# Designing a minibinder for Calfumirin-1

Target, Calfumirin-1 from Dictyostelium: MASTQNIVEEVQKMLDTYDTNKDGEITKAEAVEYFKGKKAFNPERSAIYLFQVYDKDNDGKITIKELAGDIDFDKALKEYKEKQAKSKQQEAEVEEDIEAFILRHNKDDNTDITKDELIQGFKETGAKDPEKSANFILTEMDTNKDGTITVKELRVYYQKVQKLLNPDQ

Starting binder: QRYTYAEFRAITRKFRPYHIYVFMDAVLEVLDERAGDDDGVDGSVESVLKNNDLFKKAMTRFVEKGEALQQ

Modelled complex:
Amino acid sequence: MASTQNIVEEVQKMLDTYDTNKDGEITKAEAVEYFKGKKAFNPERSAIYLFQVYDKDNDGKITIKELAGDIDFDKALKEYKEKQAKSKQQEAEVEEDIEAFILRHNKDDNTDITKDELIQGFKETGAKDPEKSANFILTEMDTNKDGTITVKELRVYYQKVQKLLNPDQ
Amino acid sequence: QRYTYAEFRAITRKFRPYHIYVFMDAVLEVLDERAGDDDGVDGSVESVLKNNDLFKKAMTRFVEKGEALQQ
Repeated sequence: MASTQNIVEEVQKMLDTYDTNKDGEITKAEAVEYFKGKKAFNPERSAIYLFQVYDKDNDGKITIKELAGDIDFDKALKEYKEKQAKSKQQEAEVEEDIEAFILRHNKDDNTDITKDELIQGFKETGAKDPEKSANFILTEMDTNKDGTITVKELRVYYQKVQKLLNPDQ
Repeated sequence: QRYTYAEFRAITRKFRPYHIYVFMDAVLEVLDERAGDDDGVDGSVESVLKNNDLFKKAMTRFVEKGEALQQ
């Protein structure tokens, strides 16, 4: 049996694709087109099976309630949307960190952060060995090994840290 | 016992804009304490973040260093 999240995702995808009037109903013809798009071996038979299982009143339409039957679909959908909104918020937090870092160095997005600037940043924040700390940060962030940190490398690193600290994303 | 992501973000916001310098220096200090061990091969930020004890030590130092700068 598919997980609750898988059911929510499939139902939402089907509705997004075929429920143009947003009434939460799917016709047999719409289900056939959905399965054609998924390259099912026999889309009509797949749709017939779906309707045999879920079209309990045999009216040729399947509602969200009929598809979700054994799960609390409203709750599952709410949790799914909350997870997506949290992910978008975390992406914005990365951009805020980047903007704060750039402003601290009085640079625009086009200017790489040099080793000397990193050393100065560590000096200003009280590092015991600013050059060692600058080399450490370069080892972690300077993926193209050119001795500078670009905005792109900084973003990749902040995203990596976020993923490590919040692994369900 | 583990710092949550939400707590990490709150601390990071408190010490903006210098938080990356303070955090990375704290991580380096935790790694340096282990440099005499055979496991010094795992001297990355990732190894600290995945180990609950090391991450707790790093976060403690991060907060201490950040508060000292605000004095």

All structures and outcomes here are model predictions, and no binding was measured.

## Design 1: Phe8 to Leu, Leu69 to Ile

Leucine in place of the binder's Phe8, with isoleucine in place of Leu69, gives a predicted loss. In the first helix, Phe8 covers target Val161 and Leu165, whereas leucine reaches only Leu165. Binder residue 69 meets target Thr125 either way. Reduced hydrophobic coverage may be the cost, and the starting design stays.

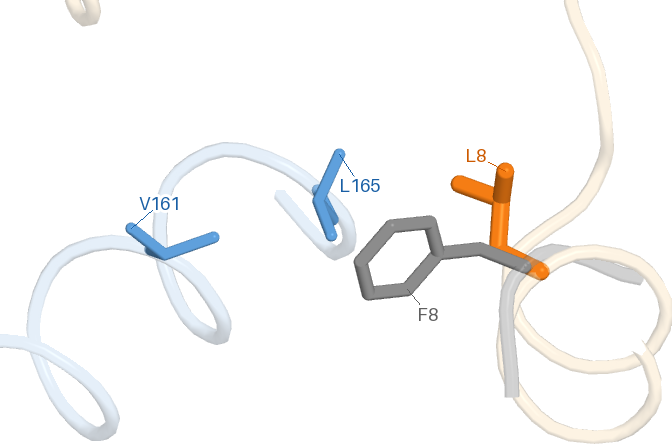
Leucine in place of binder Phe8 near target Val161 and Leu165, with the old side chain gray, the new one orange and target residues blue. Throughout, dashed lines are the polar contacts of just the one model drawn; the text counts only contacts that most of the models share.

## Design 2: Arg16 to Tyr, Leu49 to Tyr

With tyrosines in place of Arg16 and Leu49, computed binding is essentially unchanged. Loop residue 16 trades salt bridges to target Glu96 and Asp97 for a hydrogen bond to Asp97. In the third helix, Tyr49 keeps leucine's hydrophobic contacts and adds a hydrogen bond to target Tyr157. These changes may offset each other, and neither mutation is kept.

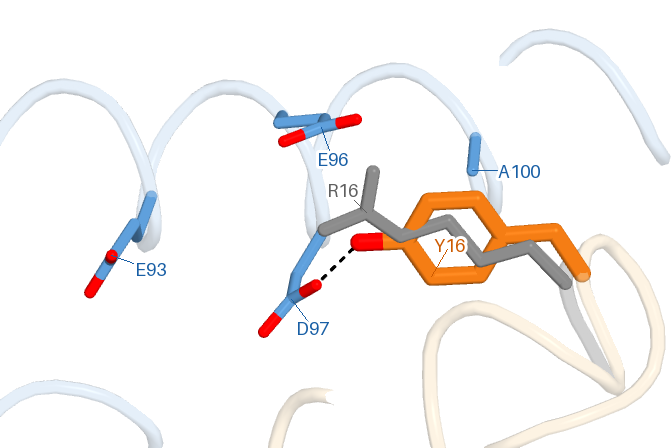
Tyrosine in place of binder Arg16, with target Glu93, Glu96, Asp97 and Ala100.

## Design 3: Arg13 to Tyr, Glu29 to Lys

Tyrosine in place of Arg13 and lysine in place of Glu29 rank worse than the start and are dropped. Arg13, in the first helix, forms a salt bridge with target Glu93, while the uncharged tyrosine finds no lasting partner. Position 29 has none before or after, so the missing charge pair is the likelier cause.

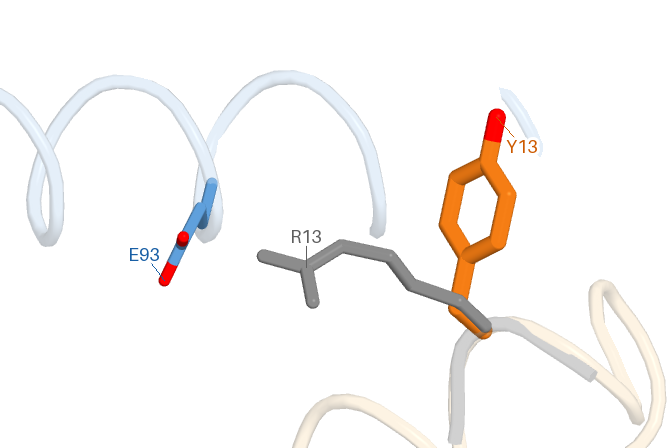
Tyrosine in place of binder Arg13, with target Glu93.

## Design 4: Leu28 to Pro, Phe55 to Val

Proline in place of Leu28, with valine in place of Phe55, is computed to be unfavorable. Leu28 lies against target Lys132, Ser133 and Phe136. Proline keeps only Phe136 and, lacking a backbone amide hydrogen, may strain the second helix. In the fourth helix, the smaller valine loses target Leu165. The start remains the best design so far.

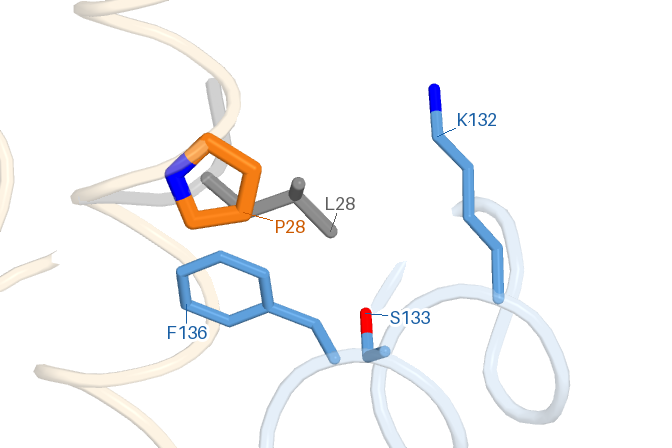
Proline in place of binder Leu28, with target Lys132, Ser133 and Phe136.

## Design 5: Arg9 to Ile, Arg13 to Leu

Isoleucine in place of Arg9 and leucine in place of Arg13 bring a large predicted loss. Between them, the arginines form salt bridges with target Glu93 and Asp97, and neither replacement holds a contact. Hydrocarbon side chains cannot balance carboxylates, which probably explains the result. Both mutations are discarded.

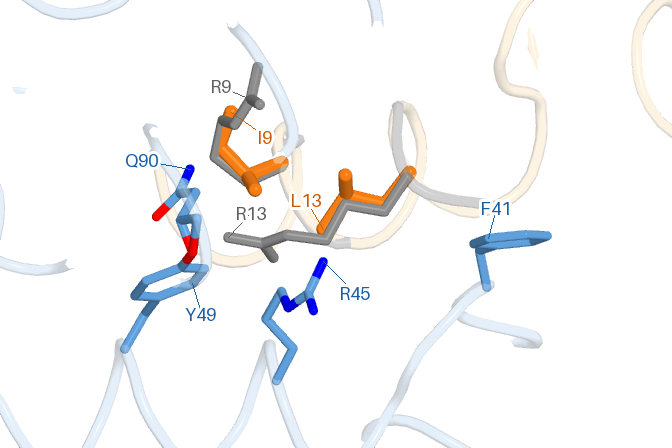
Isoleucine and leucine in place of binder Arg9 and Arg13, with the old binder laid onto the new pose and target Phe41, Arg45, Tyr49 and Gln90 drawn.

## Design 6: Thr12 to Met, Ile20 to Ser

With methionine in place of Thr12 and serine in place of Ile20, computed binding goes up. In the second helix, serine gives up isoleucine's contact with target Met141, keeps Phe101 and Tyr158, and hydrogen bonds to the backbone of Asp97. A small hydroxyl may suit this spot, where an exposed backbone group borders aromatic rings.

Met12, like threonine, only grazes target Asp97. Binder Arg9 exchanges its salt bridge to target Glu93 for one to Glu96, which binder Arg13 also reaches. Neither mutation is tested alone, and together they become the best design so far.

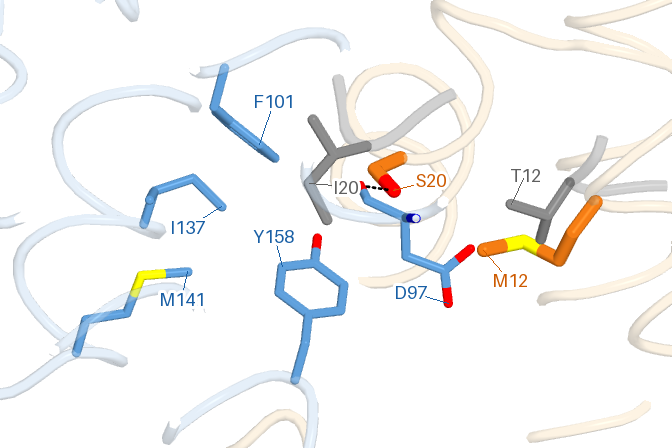
Serine and methionine in place of binder Ile20 and Thr12, with target Asp97, Phe101, Ile137, Met141 and Tyr158.

## Design 7: His19 to Lys, Gly43 to His

Lysine in place of His19, with histidine in place of Gly43, ranks far worse than Design 6, which stands. Early in the second helix, His19 hydrogen bonds to target Asp97 and the backbone of Glu96. Lysine substitutes a salt bridge to Asp97, and binder Ser20 loses its bond to the target backbone. Hydrogen bond geometry may matter more here than charge. Loop residue 43 stays marginal to the interface, though replacing a flexible glycine could also hurt.

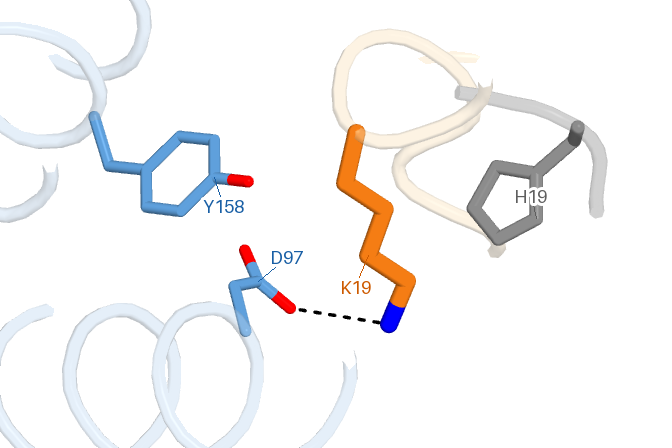
Lysine in place of binder His19, with the old binder laid onto the new pose and target Asp97 and Tyr158 drawn.

## Design 8: Gly43 to Arg, Glu46 to Val

A large predicted loss follows from arginine in place of Gly43 and valine in place of Glu46, and both are dropped. Beforehand, Gly43 skims target Phe136 and Glu140, and Glu46 in the third helix rests against target Leu164. The variant cannot be placed reliably, so no new contacts explain the loss. Both replacements of Gly43 accompany large losses, hinting that this loop needs glycine's flexibility or small size.

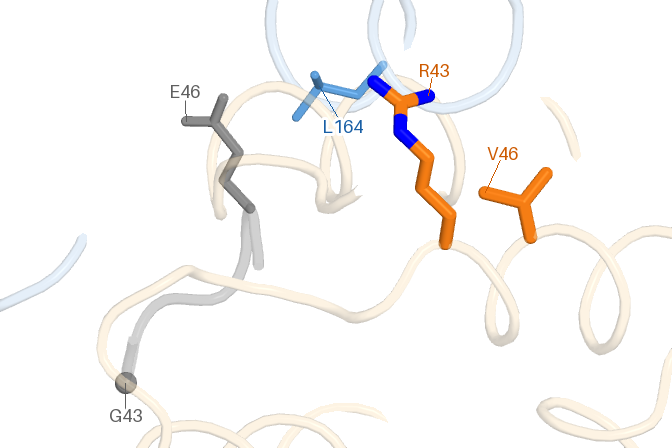
Valine and arginine in place of binder Glu46 and Gly43, with the variant laid onto the earlier design's pose and target Leu164 drawn.

## Design 9: Tyr21 to Val, Phe55 to Ile

Computed binding falls sharply with valine in place of Tyr21 and isoleucine in place of Phe55. From the second helix, Tyr21 spans target Ala100, Phe101, Leu118, Gly121, Phe122 and Thr125. Valine keeps Phe122 and Thr125 and picks up His105, but seems too short to fill the site. Binder Ile55 also loses target Leu165. Design 6 stays.

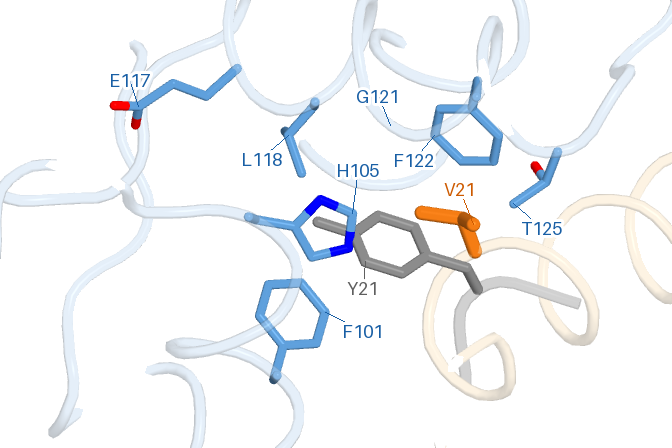
Valine in place of binder Tyr21, with target Phe101, His105, Glu117, Leu118, Gly121, Phe122 and Thr125.

## Design 10: Pro17 to His, Phe55 to Ile

Histidine in place of Pro17, with isoleucine in place of Phe55, is computed to be strongly unfavorable and is not kept. Loop residue 17 leaves target Glu99 and forms a backbone hydrogen bond to Arg104, while binder His19 loses its bonds to target Glu96 and Asp97. Proline's rigidity may hold this loop in position. Binder Ile55 still reaches target Leu165 here, so contacts do not reveal its share of the loss.

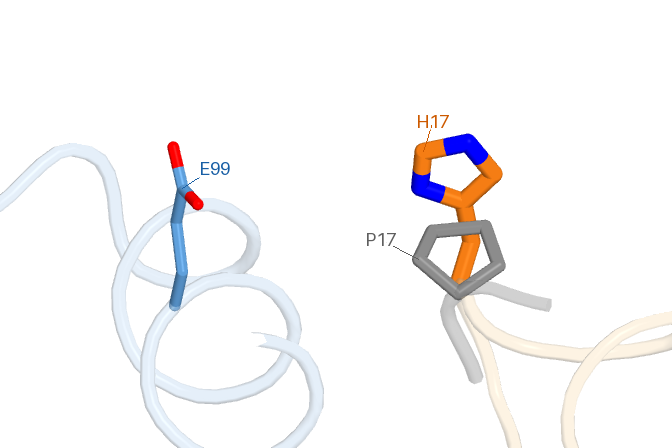
Histidine in place of binder Pro17, with target Glu99.

## Design 11: Phe8 to Tyr, Asp32 to Asn

Tyrosine in place of Phe8 and asparagine in place of Asp32 yield a predicted gain over Design 6. Tyr8 keeps an aromatic ring against target Leu165. In the second helix, Asn32 turns a salt bridge with target Lys132 into a hydrogen bond, and binder Val41 newly meets target Phe136. These modest changes do not clearly explain the gain or assign it to either mutation. The pair is carried forward as the best design so far.

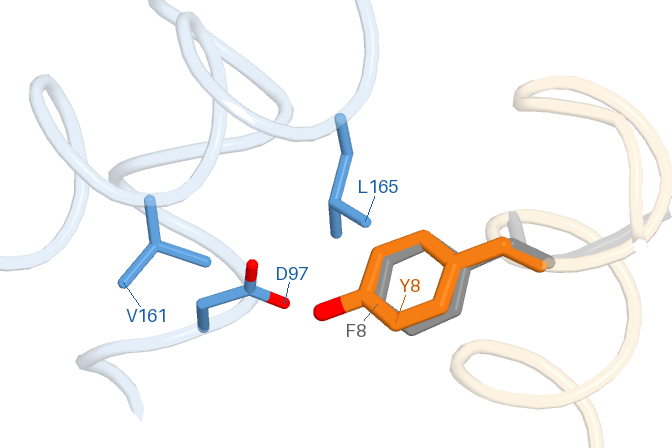
Tyrosine in place of binder Phe8, with target Asp97, Val161 and Leu165.

## Design 12: His19 to Gly, Met24 to Ala

With glycine in place of His19 and alanine in place of Met24, computed binding goes down. Glycine loses the hydrogen bonds to target Glu96 and Asp97. Met24 reaches from the second helix to target Phe122, Ile137, Tyr157 and Tyr158, while alanine touches only Phe122, probably leaving a hydrophobic gap. Design 11 is retained.

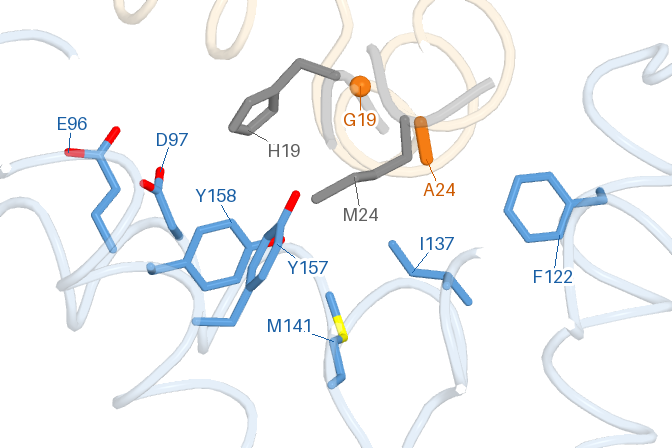
Alanine and glycine in place of binder Met24 and His19, with target Glu96, Asp97, Phe122, Ile137, Met141, Tyr157 and Tyr158.

## Design 13: Arg13 to Ala, Phe55 to Met

Alanine in place of Arg13 and methionine in place of Phe55 rank worse and are set aside. Alanine forfeits the salt bridges to target Glu93 and Glu96, consistent with the other uncharged replacements here. Methionine only brushes target Leu165, which the broad phenylalanine ring seems to cover better.

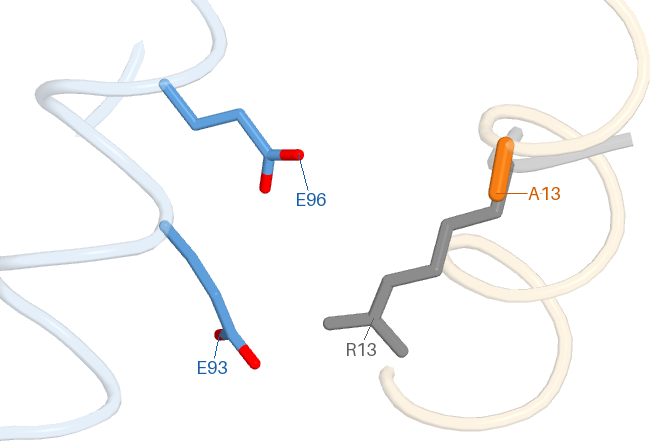
Alanine in place of binder Arg13, with target Glu93 and Glu96.

## Design 14: Leu28 to Phe, Val45 to Ile

Phenylalanine in place of Leu28, with isoleucine in place of Val45, leaves computed binding about level. Unlike proline, Phe28 preserves the contacts with target Lys132, Ser133 and Phe136. In the third helix, Ile45 keeps target Phe136 and Glu140 and adds Tyr157. The surface apparently tolerates extra bulk without rewarding it, and Design 11 stays.

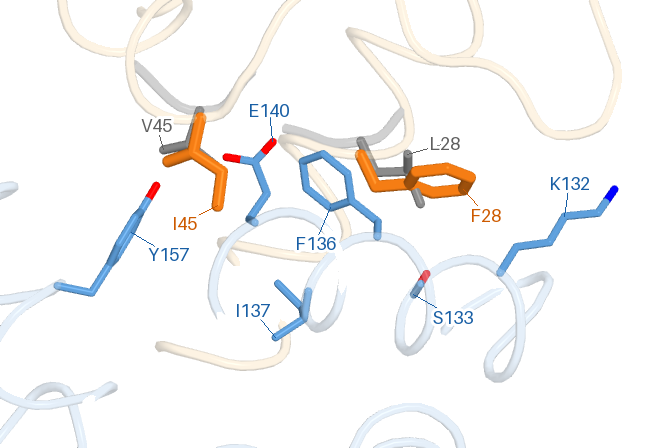
Isoleucine and phenylalanine in place of binder Val45 and Leu28, with target Lys132, Ser133, Phe136, Ile137, Glu140 and Tyr157.

## Design 15: Tyr5 to Val, Leu31 to Lys

Valine in place of Tyr5 and lysine in place of Leu31 cause a large predicted loss and are dropped. In the first helix, Tyr5 hydrogen bonds to target Glu93 and Gln162 and lies against Leu165 and Asn166. Valine, short and nonpolar, keeps only the last two. Binder Lys31 still meets target Phe136, but brings a charge to a hydrophobic contact. Either change could contribute.

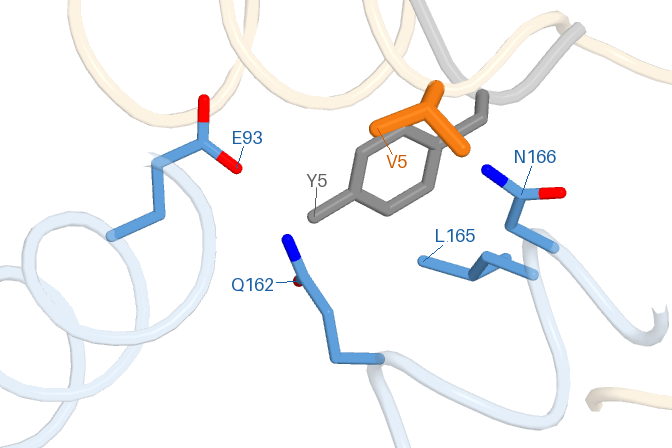
Valine in place of binder Tyr5, with target Glu93, Gln162, Leu165 and Asn166.

## Design 16: Tyr21 to Phe, Lys65 to Glu

Phenylalanine in place of Tyr21, with glutamate in place of Lys65, ranks far worse than Design 11, which stands. The ring keeps most of its target neighbors but exchanges Ala100 and Phe101 for Arg104. Binder His19 and Ser20 lose hydrogen bonds to target Asp97. Tyrosine's hydroxyl may help seat the helix, although it shows no hydrogen bond to the target in Design 11. Position 65 stays off the interface, but its charge reversal could act indirectly.

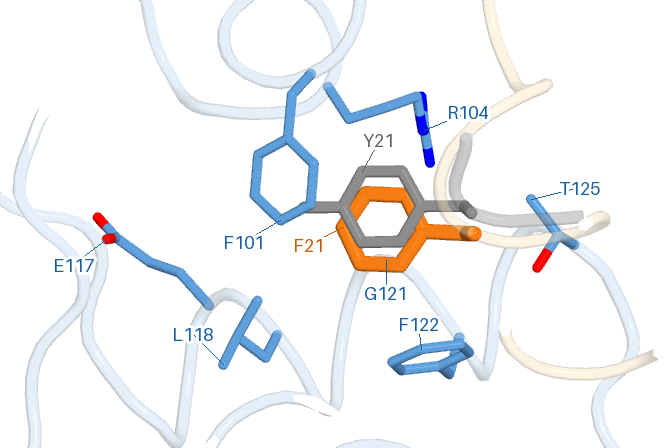
Phenylalanine in place of binder Tyr21, with target Phe101, Arg104, Glu117, Leu118, Gly121, Phe122 and Thr125.

## Design 17: Tyr5 to Arg, Tyr18 to Lys

With arginine in place of Tyr5 and lysine in place of Tyr18, computed binding drops steeply, and neither is kept. The mutations remove the ring beside target Glu93, Gln162, Leu165 and Asn166, and a loop ring that rests on target Thr125. The variant's placement is too uncertain to read new contacts. Together with Design 15, this suggests that position 5 benefits from both ring and hydroxyl.

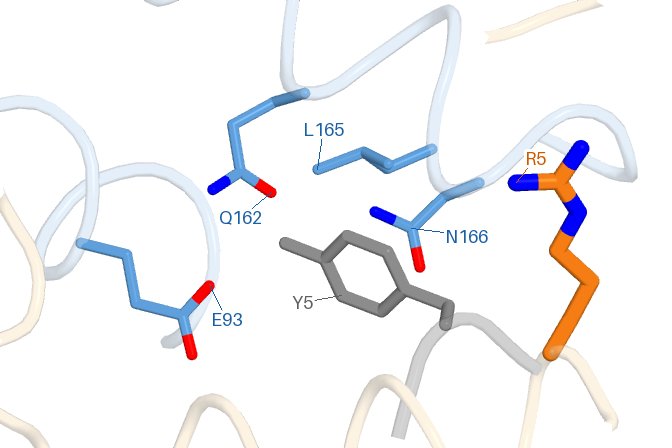
Arginine in place of binder Tyr5, with target Glu93, Gln162, Leu165 and Asn166.

## What Calfumirin-1 wants from a binder

Design 11 is the best overall, ranking far better than the start with a confidently predicted interface. It carries tyrosine in place of Phe8, methionine in place of Thr12, serine in place of Ile20 and asparagine in place of Asp32.

Final binder: QRYTYAEYRAIMRKFRPYHSYVFMDAVLEVLNERAGDDDGVDGSVESVLKNNDLFKKAMTRFVEKGEALQQ

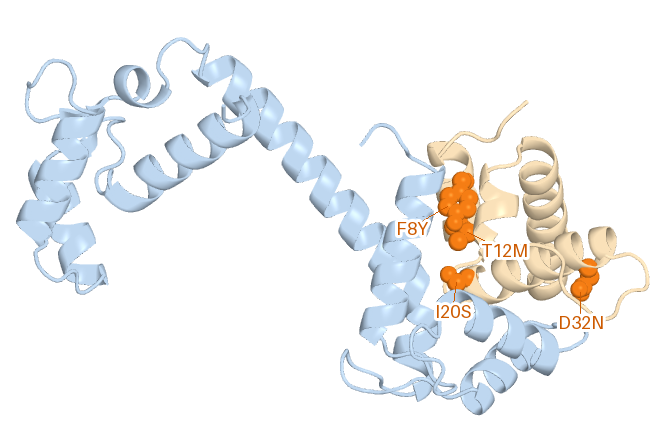
The whole final complex, with the target pale blue, the binder pale orange and side chains that differ from the start as orange spheres.

Because every mutation is tested with a partner, single-position preferences are inferences. Facing the target's acidic Glu93, Glu96 and Asp97, the predictions favor arginines at binder positions 9 and 13, with Pro17 leading into the hydrogen bonding pair His19 and Ser20.

Around target Phe101 and Phe122, they favor tyrosine at binder position 21 and a long hydrophobic side chain such as methionine at 24. Target Phe136 suits hydrophobic residues at binder positions 28, 31 and 45, and nearby Lys132 accepts a neutral asparagine at 32. Around target Leu165, the predictions favor tyrosine at binder position 5 and aromatic rings at 8 and 55.

They disfavor removing the first helix's arginines, shrinking the large hydrophobic side chains, putting proline within the second helix, and replacing Gly43 with a bulky residue. Added bulk at binder positions 28, 45 and 49 appears tolerated, but brings no predicted gain in the pairs tried.